# Nanobody edits against a Bacillaceae transposase

The site on this Bacillaceae transposase poses a problem of mixed chemistry. Its helices display methionine, valine and aromatic rings among acids, amides and an arginine. A binder has to cover the nonpolar groups while leaving their polar neighbours with either water or a suitable partner.

Target sequence, possibly a single domain of the protein: MPYHKNKMAAFEAAQNGMRKVTDVYVNLQAMKHDPEFGREVKRFWEEINEAYQQVENADEVASEHQREQLSEFRETLKQYVSELNEYNDLR

Starting binder, a nanobody of 115 residues: EVQLVESGGGLVQAGESLRLSCAASGSISSFTTMGWYRQPPGKQREGVAAILSSGTAGYAESVKGRFAISKANAKNTVYLQMNSLRPEDTAVYYCKVRIGSRSYWGQGTQVTVSS

A model of the two together, with the target as the first chain:
Amino acid sequence: MPYHKNKMAAFEAAQNGMRKVTDVYVNLQAMKHDPEFGREVKRFWEEINEAYQQVENADEVASEHQREQLSEFRETLKQYVSELNEYNDLR
Amino acid sequence: EVQLVESGGGLVQAGESLRLSCAASGSISSFTTMGWYRQPPGKQREGVAAILSSGTAGYAESVKGRFAISKANAKNTVYLQMNSLRPEDTAVYYCKVRIGSRSYWGQGTQVTVSS
């Protein structure tokens, strides 16, 4: 019942999760030698996990158009994780 | 193979605005992430802004509120609107795009902000 009334809210939550993780992702690439880097990496993992959950929740009630966008979000999250794993090679 | 060409750099005074463009040789609707990076003099390259295919955008803290990333799919172009420029924003600005596991970089455009 709640989810059919809040179809747009679930998709908007996934969008907001992607904004938050994208902010942290970009900011990490500005902080390579910053003393706060480790804290920001921890925040990155927290935001990644939250964004995955929000995408999964939205996918349960998504329209076909929304499902396509959620698939792109999922691929982007995978890409962020892959890039973080190779972060020490950034110059 | 994707080719990226940045333009719109130049010399401006503090407080002024510039708009950078990154024209891509392929359809940008197929890119998962598009972004702007910069390399200040004597420093390592750093992230500035990224935009997803959906239009969702993220920013480095140092530029949030002043810079805006956008895209125009019909023009295969990614933009960076840079407002309230400061001397600290002086850098070579690079466009980067990602398709799957591959990334592509432009050659860069110089932005110089004098006081």

Residues are numbered sequentially along each chain, not by an antibody scheme. All structures and changes in binding described here come from a computational model, not from laboratory measurement. Each candidate is built from and compared with the reference, the best design so far, and its edits carry forward only if it becomes the new reference.

Initially, the binder's CDR2 loop lies against target Met18, Arg19, Glu72, Phe73 and Thr76, while CDR3 reaches target Gln79 and Glu83. The framework meets target Asp23, Asn27, Gln29 and Ala30.

## Alanine 50 to histidine and alanine 57 to glycine

With these two CDR2 edits, the candidate is less likely to bind, by the model. Ala50 originally grazes target Thr22 and Val26, and Ala57 grazes target Arg19, Thr22 and Asp23. The candidate has no reliable placement, so its contacts are unknown. Histidine may crowd the helix, or glycine may loosen the loop.

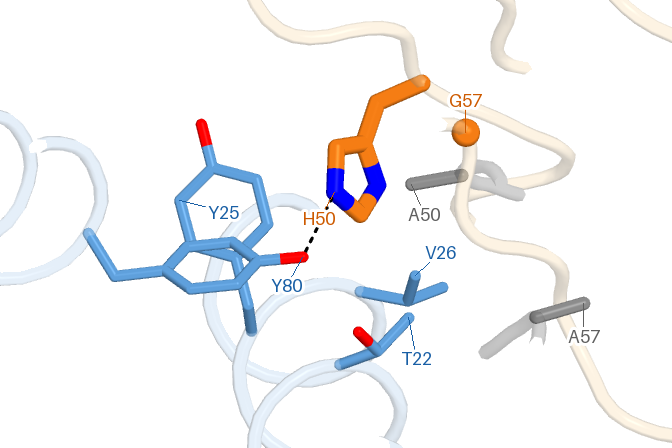
Alanine 50 to histidine and alanine 57 to glycine, with old side chains gray, new ones orange, and target Thr22, Tyr25, Val26 and Tyr80 blue. Throughout, dashed lines are the polar contacts of just the one model drawn; a bond that most other predictions lack is treated as absent in the text.

## Serine 53 to asparagine and arginine 98 to threonine

The model finds this candidate more likely to bind, and it becomes the reference. In CDR2, Asn53 preserves serine's hydrogen bond to target Glu72. In CDR3, Thr98 still rests on target Gln79 but gives up arginine's packing and salt bridge with Glu83. Binder Thr32 gains contact with target Thr76. A shorter residue at 98 may let CDR1 settle closer, although neither edit is tested alone.

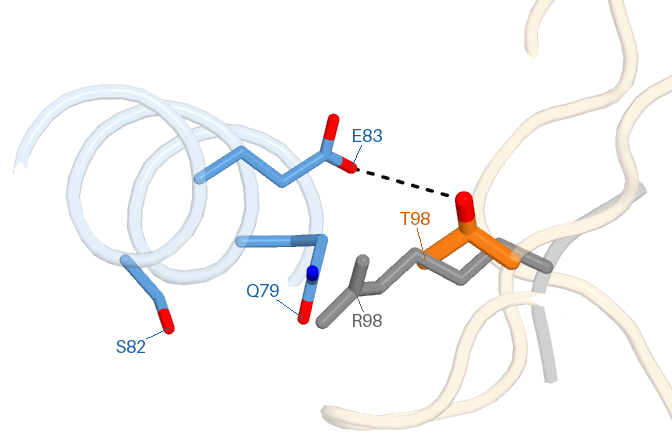
Arginine 98 to threonine, with target Gln79, Ser82 and Glu83.

## Serine 54 to valine

Valine at this CDR2 position leaves the design about as likely to bind, by the model, so the reference stands. Serine contacts target Phe73, whereas valine also reaches Gln69 and Glu72. Meanwhile, binder Tyr37 loses a hydrogen bond to target Tyr25, which may offset the wider packing.

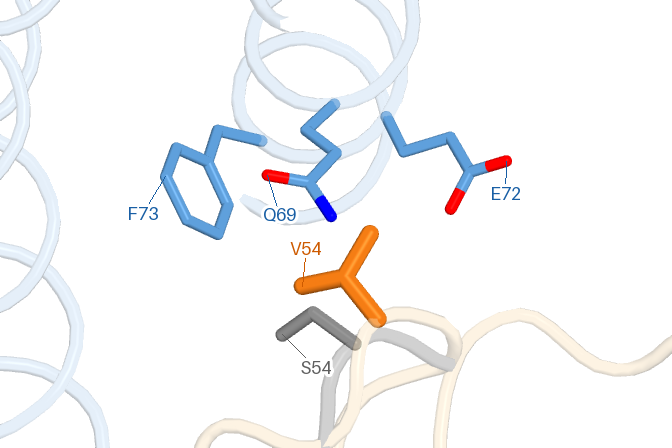
Serine 54 to valine, beside target Gln69, Glu72 and Phe73.

## Tyrosine 59 to isoleucine

The predicted likelihood of binding hardly moves, and the edit is not kept. Both residues hydrogen bond to target Asp23 through the CDR2 backbone, which probably explains why exchanging the side chain matters so little.

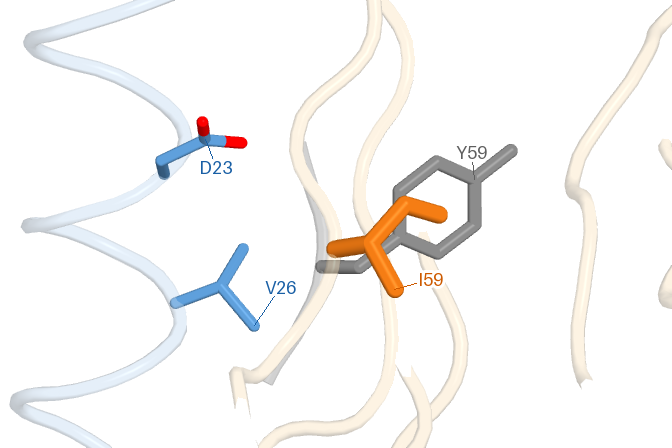
Tyrosine 59 to isoleucine, near target Asp23 and Val26.

## Threonine 33 to lysine and threonine 98 to serine

This pair makes the design less likely to bind, by the model. In CDR1, Thr33 only brushes target Thr76 and Tyr80, while lysine lies against target Tyr25 and Tyr80 and forms a salt bridge with Glu83. Ser98 loses threonine's packing against target Gln79 and just grazes Glu83. The hydrogen bond from binder Tyr37 to target Tyr25 also disappears. These losses, or the cost of partly burying a charge, may outweigh the new bridge.

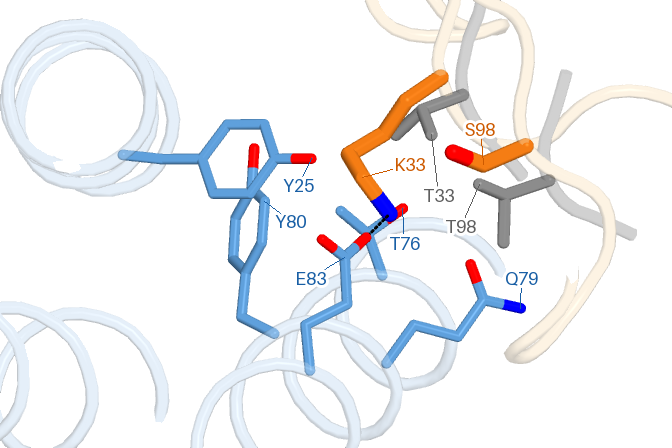
Threonine 33 to lysine and threonine 98 to serine, with target Tyr25, Gln79, Tyr80 and Glu83.

## Threonine 56 to valine and glycine 58 to leucine

By the model, binding is far less likely after these CDR2 edits. In the reference, Thr56 sits against target Met18 and Arg19, and Gly58 skims target Thr22, Asp23 and Val26. No dependable arrangement emerges for the candidate. Leucine plausibly lacks room where glycine passes the helix, but valine's effect cannot be separated out.

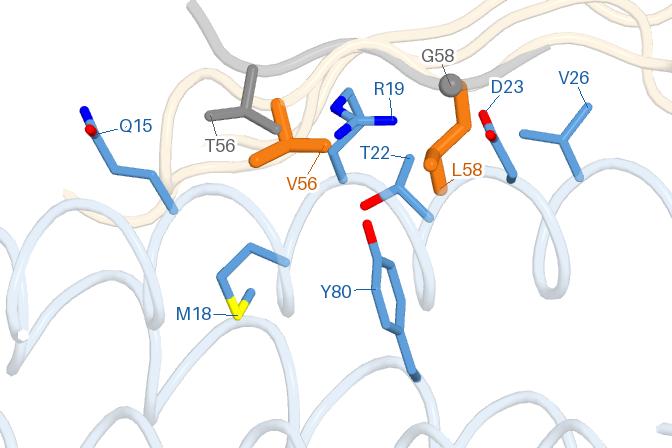
Threonine 56 to valine and glycine 58 to leucine, laid onto the reference pose beside target Met18, Arg19, Thr22, Asp23 and Val26.

## Serine 101 to asparagine

This CDR3 candidate is about as likely to bind as the reference, by the model, and serine stays. Ser101 makes only marginal contact with target Gln79, and asparagine finds no lasting partner. The position appears peripheral to the interface.

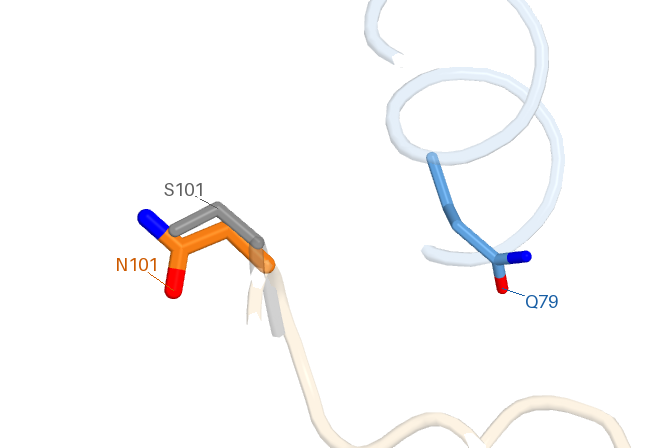
Serine 101 to asparagine, with target Gln79.

## Leucine 52 to isoleucine and isoleucine 99 to valine

Together these edits make binding more likely in the model, and both enter the reference. Ile52 retains leucine's contacts with target Met18 and Thr76 and adds Phe73. Branching nearer the backbone may fit this largely nonpolar patch better. Position 99 in CDR3 has no persistent target contact before or after, though an indirect effect is possible. The gain comes despite loss of the hydrogen bond between binder Tyr37 and target Tyr25.

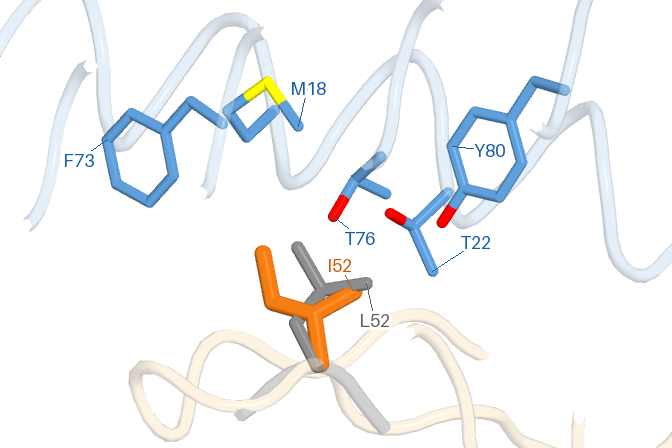
Leucine 52 to isoleucine, among target Met18, Thr22, Phe73, Thr76 and Tyr80.

## Threonine 33 to glutamine and lysine 96 to leucine

The candidate is far less likely to bind, by the model. In the current reference, Thr33 hydrogen bonds to target Gln79, and Lys96 in CDR3 forms a salt bridge with target Glu83. The edited binder cannot be placed with confidence. Leucine cannot pair with an acid, which offers one explanation, but the longer glutamine may also interfere.

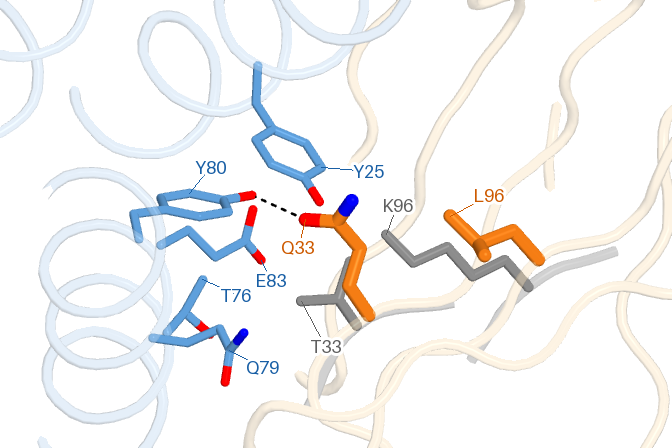
Threonine 33 to glutamine and lysine 96 to leucine, with target Tyr25, Gln79, Tyr80 and Glu83.

## Threonine 33 to isoleucine and glycine 58 to alanine

Modelled binding becomes much less likely, and the reference is unchanged. Isoleucine removes the hydroxyl available for bonding to target Gln79. Alanine adds a methyl group where Gly58 lightly touches target Arg19, Thr22, Asp23 and Val26. With no trustworthy pose, this candidate alone cannot distinguish a lost polar contact from crowding.

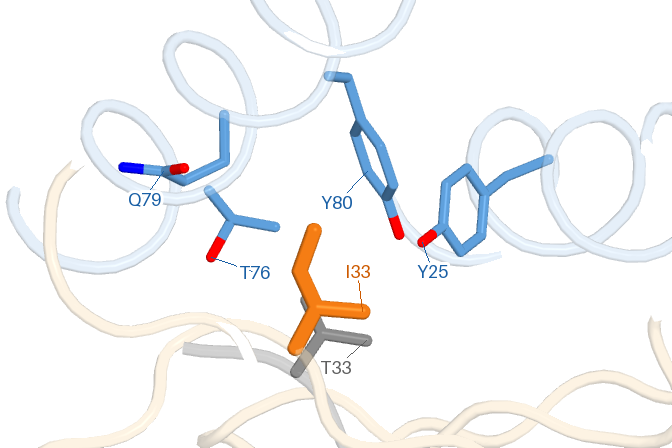
Threonine 33 to isoleucine, near target Tyr25, Thr76, Gln79 and Tyr80.

## Alanine 50 to phenylalanine and isoleucine 52 to valine

The model rates this CDR2 combination less likely to bind. It also docks the binder differently. Ala50 had grazed target Thr22 and Val26, but Phe50 lies against target Trp45, Ile48, Asn49 and Tyr52. Binder Val52 meets that same target tyrosine, abandoning isoleucine's contacts with Met18, Phe73 and Thr76. The phenyl ring may be too large for the original arrangement.

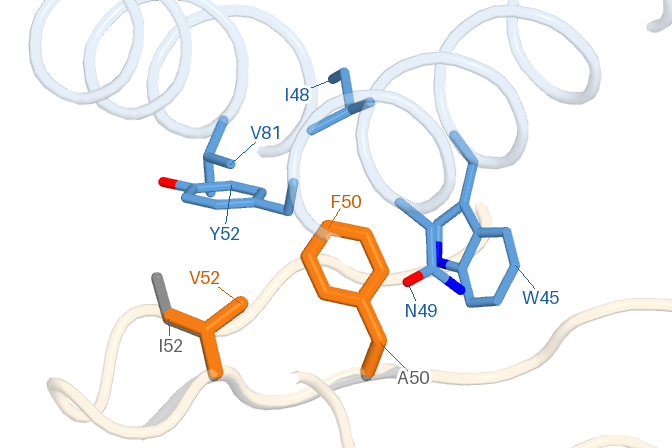
Alanine 50 to phenylalanine and isoleucine 52 to valine, with the old binder laid onto the new pose beside target Trp45, Ile48, Asn49 and Tyr52.

## Threonine 56 to isoleucine

This single edit yields a new reference that is more likely to bind, by the model. Ile56 keeps threonine's contacts with target Met18 and Arg19 and extends to Gln15 and Phe73, while binder Ser54 loses its packing against that ring. The larger hydrocarbon side chain probably covers the methionine and phenylalanine more fully, with no hydroxyl to strip of water.

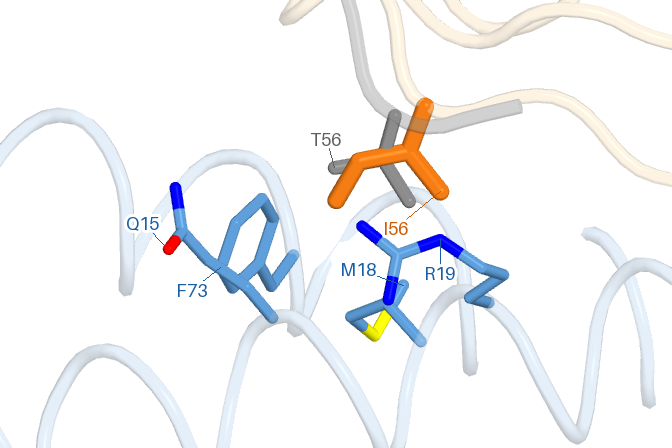
Threonine 56 to isoleucine, with target Gln15, Met18, Arg19 and Phe73.

## Threonine 33 to isoleucine and serine 54 to proline

Binding is more likely with this pair, by the model, and both edits carry forward. Where Thr33 only brushes target Thr76 and Tyr80, Ile33 nestles against Tyr25, Gln79 and Tyr80. Pro54 turns serine's glancing contact with target Phe73 into packing and may stiffen CDR2. Binder Ile52 trades target Phe73 for Thr76.

Either edit could supply the gain. Since Ile33 is tolerated here, alanine at 58 becomes the likelier cause of the earlier large drop, although the surrounding sequence differs.

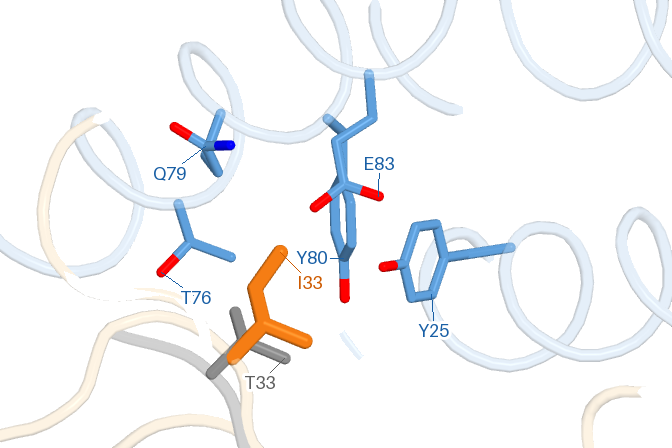
Threonine 33 to isoleucine, beside target Tyr25, Thr76, Gln79, Tyr80 and Glu83.

## Threonine 32 to valine and glycine 100 to arginine

The model makes this candidate neither clearly more nor less likely to bind, and it is set aside. In CDR1, Val32 keeps threonine's contacts with target Thr76 and Gln79 and adds Glu75. In CDR3, Arg100 merely grazes target Gln79, as glycine does, while the backbone of binder Ser101 gains a hydrogen bond to it. The contacts do not explain why these additions bring no benefit.

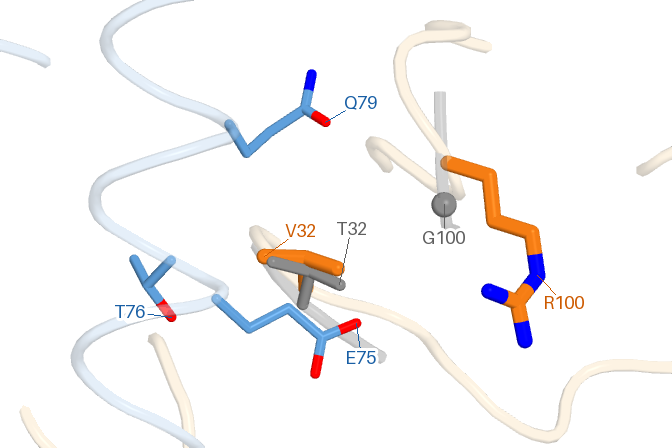
Threonine 32 to valine and glycine 100 to arginine, with target Glu75, Thr76 and Gln79.

## Alanine 57 to leucine

Leucine here leaves the design less likely to bind, by the model. Both residues make only faint contact with target Arg19, Thr22 and Asp23, so the interface offers no clear cause. The added bulk may stay exposed or disturb CDR2.

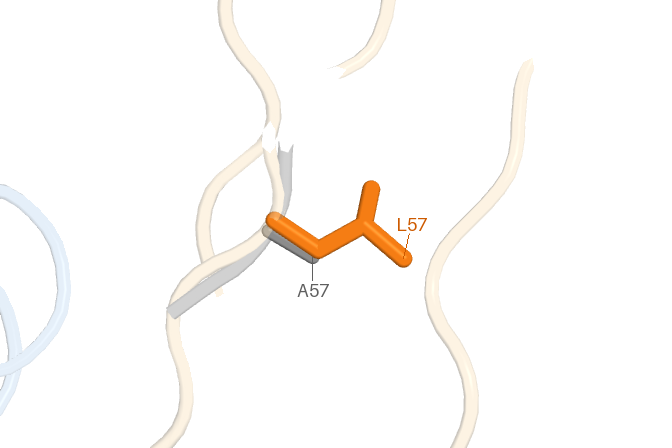
Alanine 57 to leucine, with no target residue close enough to draw.

## Isoleucine 52 to leucine

Restoring the starting residue makes predicted binding less likely, so isoleucine remains. Ile52 rests against target Met18 and Thr76, whereas leucine holds only Thr76. The two are isomers, which points to shape as the reason. This isolated comparison also suggests that Ile52 contributed when it arrived with Val99.

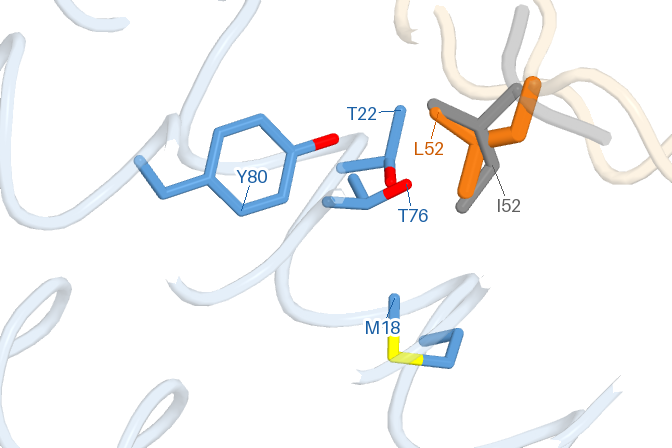
Isoleucine 52 to leucine, near target Met18, Thr22, Thr76 and Tyr80.

## Asparagine 53 to glutamine and glycine 58 to serine

The candidate carrying both edits is less likely to bind, by the model. Gln53 presses against target Glu72, where asparagine only skims Glu72 and Phe73. In place of glycine's light contacts, Ser58 packs against target Thr22 and Asp23 and hydrogen bonds to the Arg19 and Asp23 backbones and the Asp23 side chain. Binder Lys96 also gains a hydrogen bond to target Tyr25.

However, target Asp23 loses its hydrogen bond to the binder's Tyr59 backbone and its salt bridge with binder Lys64, and binder Thr32 leaves target Thr76. Serine seems to make its bonds at the expense of an existing network.

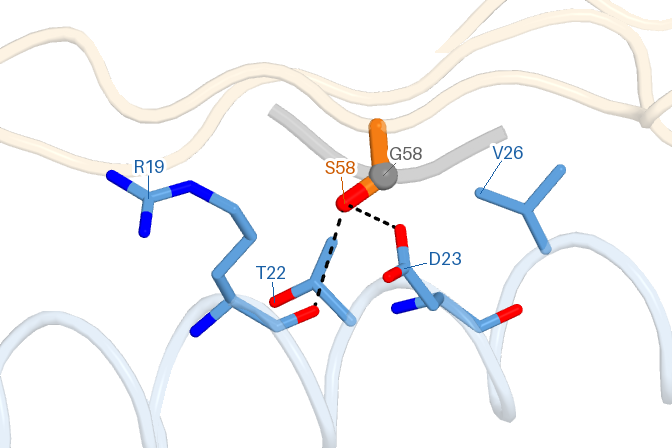
Glycine 58 to serine, with target Arg19, Thr22, Asp23 and Val26.

## The resulting design and what the target favors

The best design is the reference established by threonine 33 to isoleucine and serine 54 to proline. It also carries Ile52, Asn53, Ile56, Thr98 and Val99. By the model, it is far more likely to bind than the starting nanobody, and its interface is confidently predicted.

Final sequence: EVQLVESGGGLVQAGESLRLSCAASGSISSFTIMGWYRQPPGKQREGVAAIINPGIAGYAESVKGRFAISKANAKNTVYLQMNSLRPEDTAVYYCKVTVGSRSYWGQGTQVTVSS

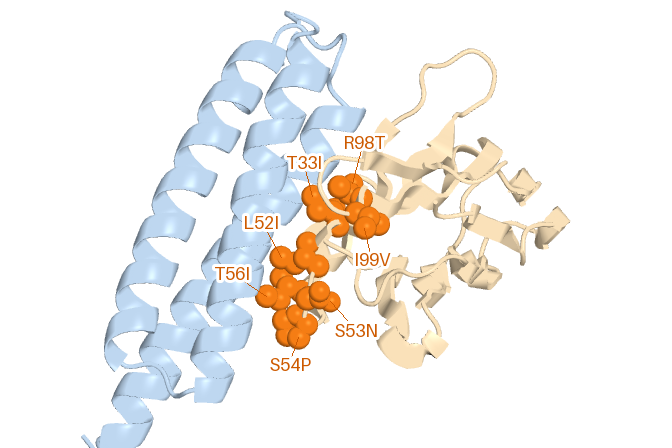
The whole final complex, with the target pale blue, the binder pale orange and side chains that differ from the start as orange spheres.

The predictions favor compact nonpolar side chains over the target's methionine and aromatic rings. Binder Ile56 spans target Gln15, Met18, Arg19 and Phe73, and binder Ile52 covers target Met18 and Thr76. Single edits support both. Paired edits support binder Ile33 against target Tyr25 and Tyr80, Pro54 against target Phe73, and Thr98 against target Gln79. At binder position 32, threonine or valine can cover target Thr76 and Gln79.

Around this core, the predictions favor preserving the polar network that links the binder's Tyr59 and Glu61 backbones and Lys64 side chain to target Asp23 and Asn27. Framework residues Tyr37, Gln44 and Glu46 add packing against target Gln29, His33 and Ala30, respectively.

They also favor keeping binder Ala50, Ala57 and Gly58, since every candidate that changes one fares worse, although only leucine at 57 is tested alone. Lysine or glutamine at 33 and removal of Lys96 warrant caution on paired evidence. Extra contacts are not enough in themselves, especially when they displace existing ones.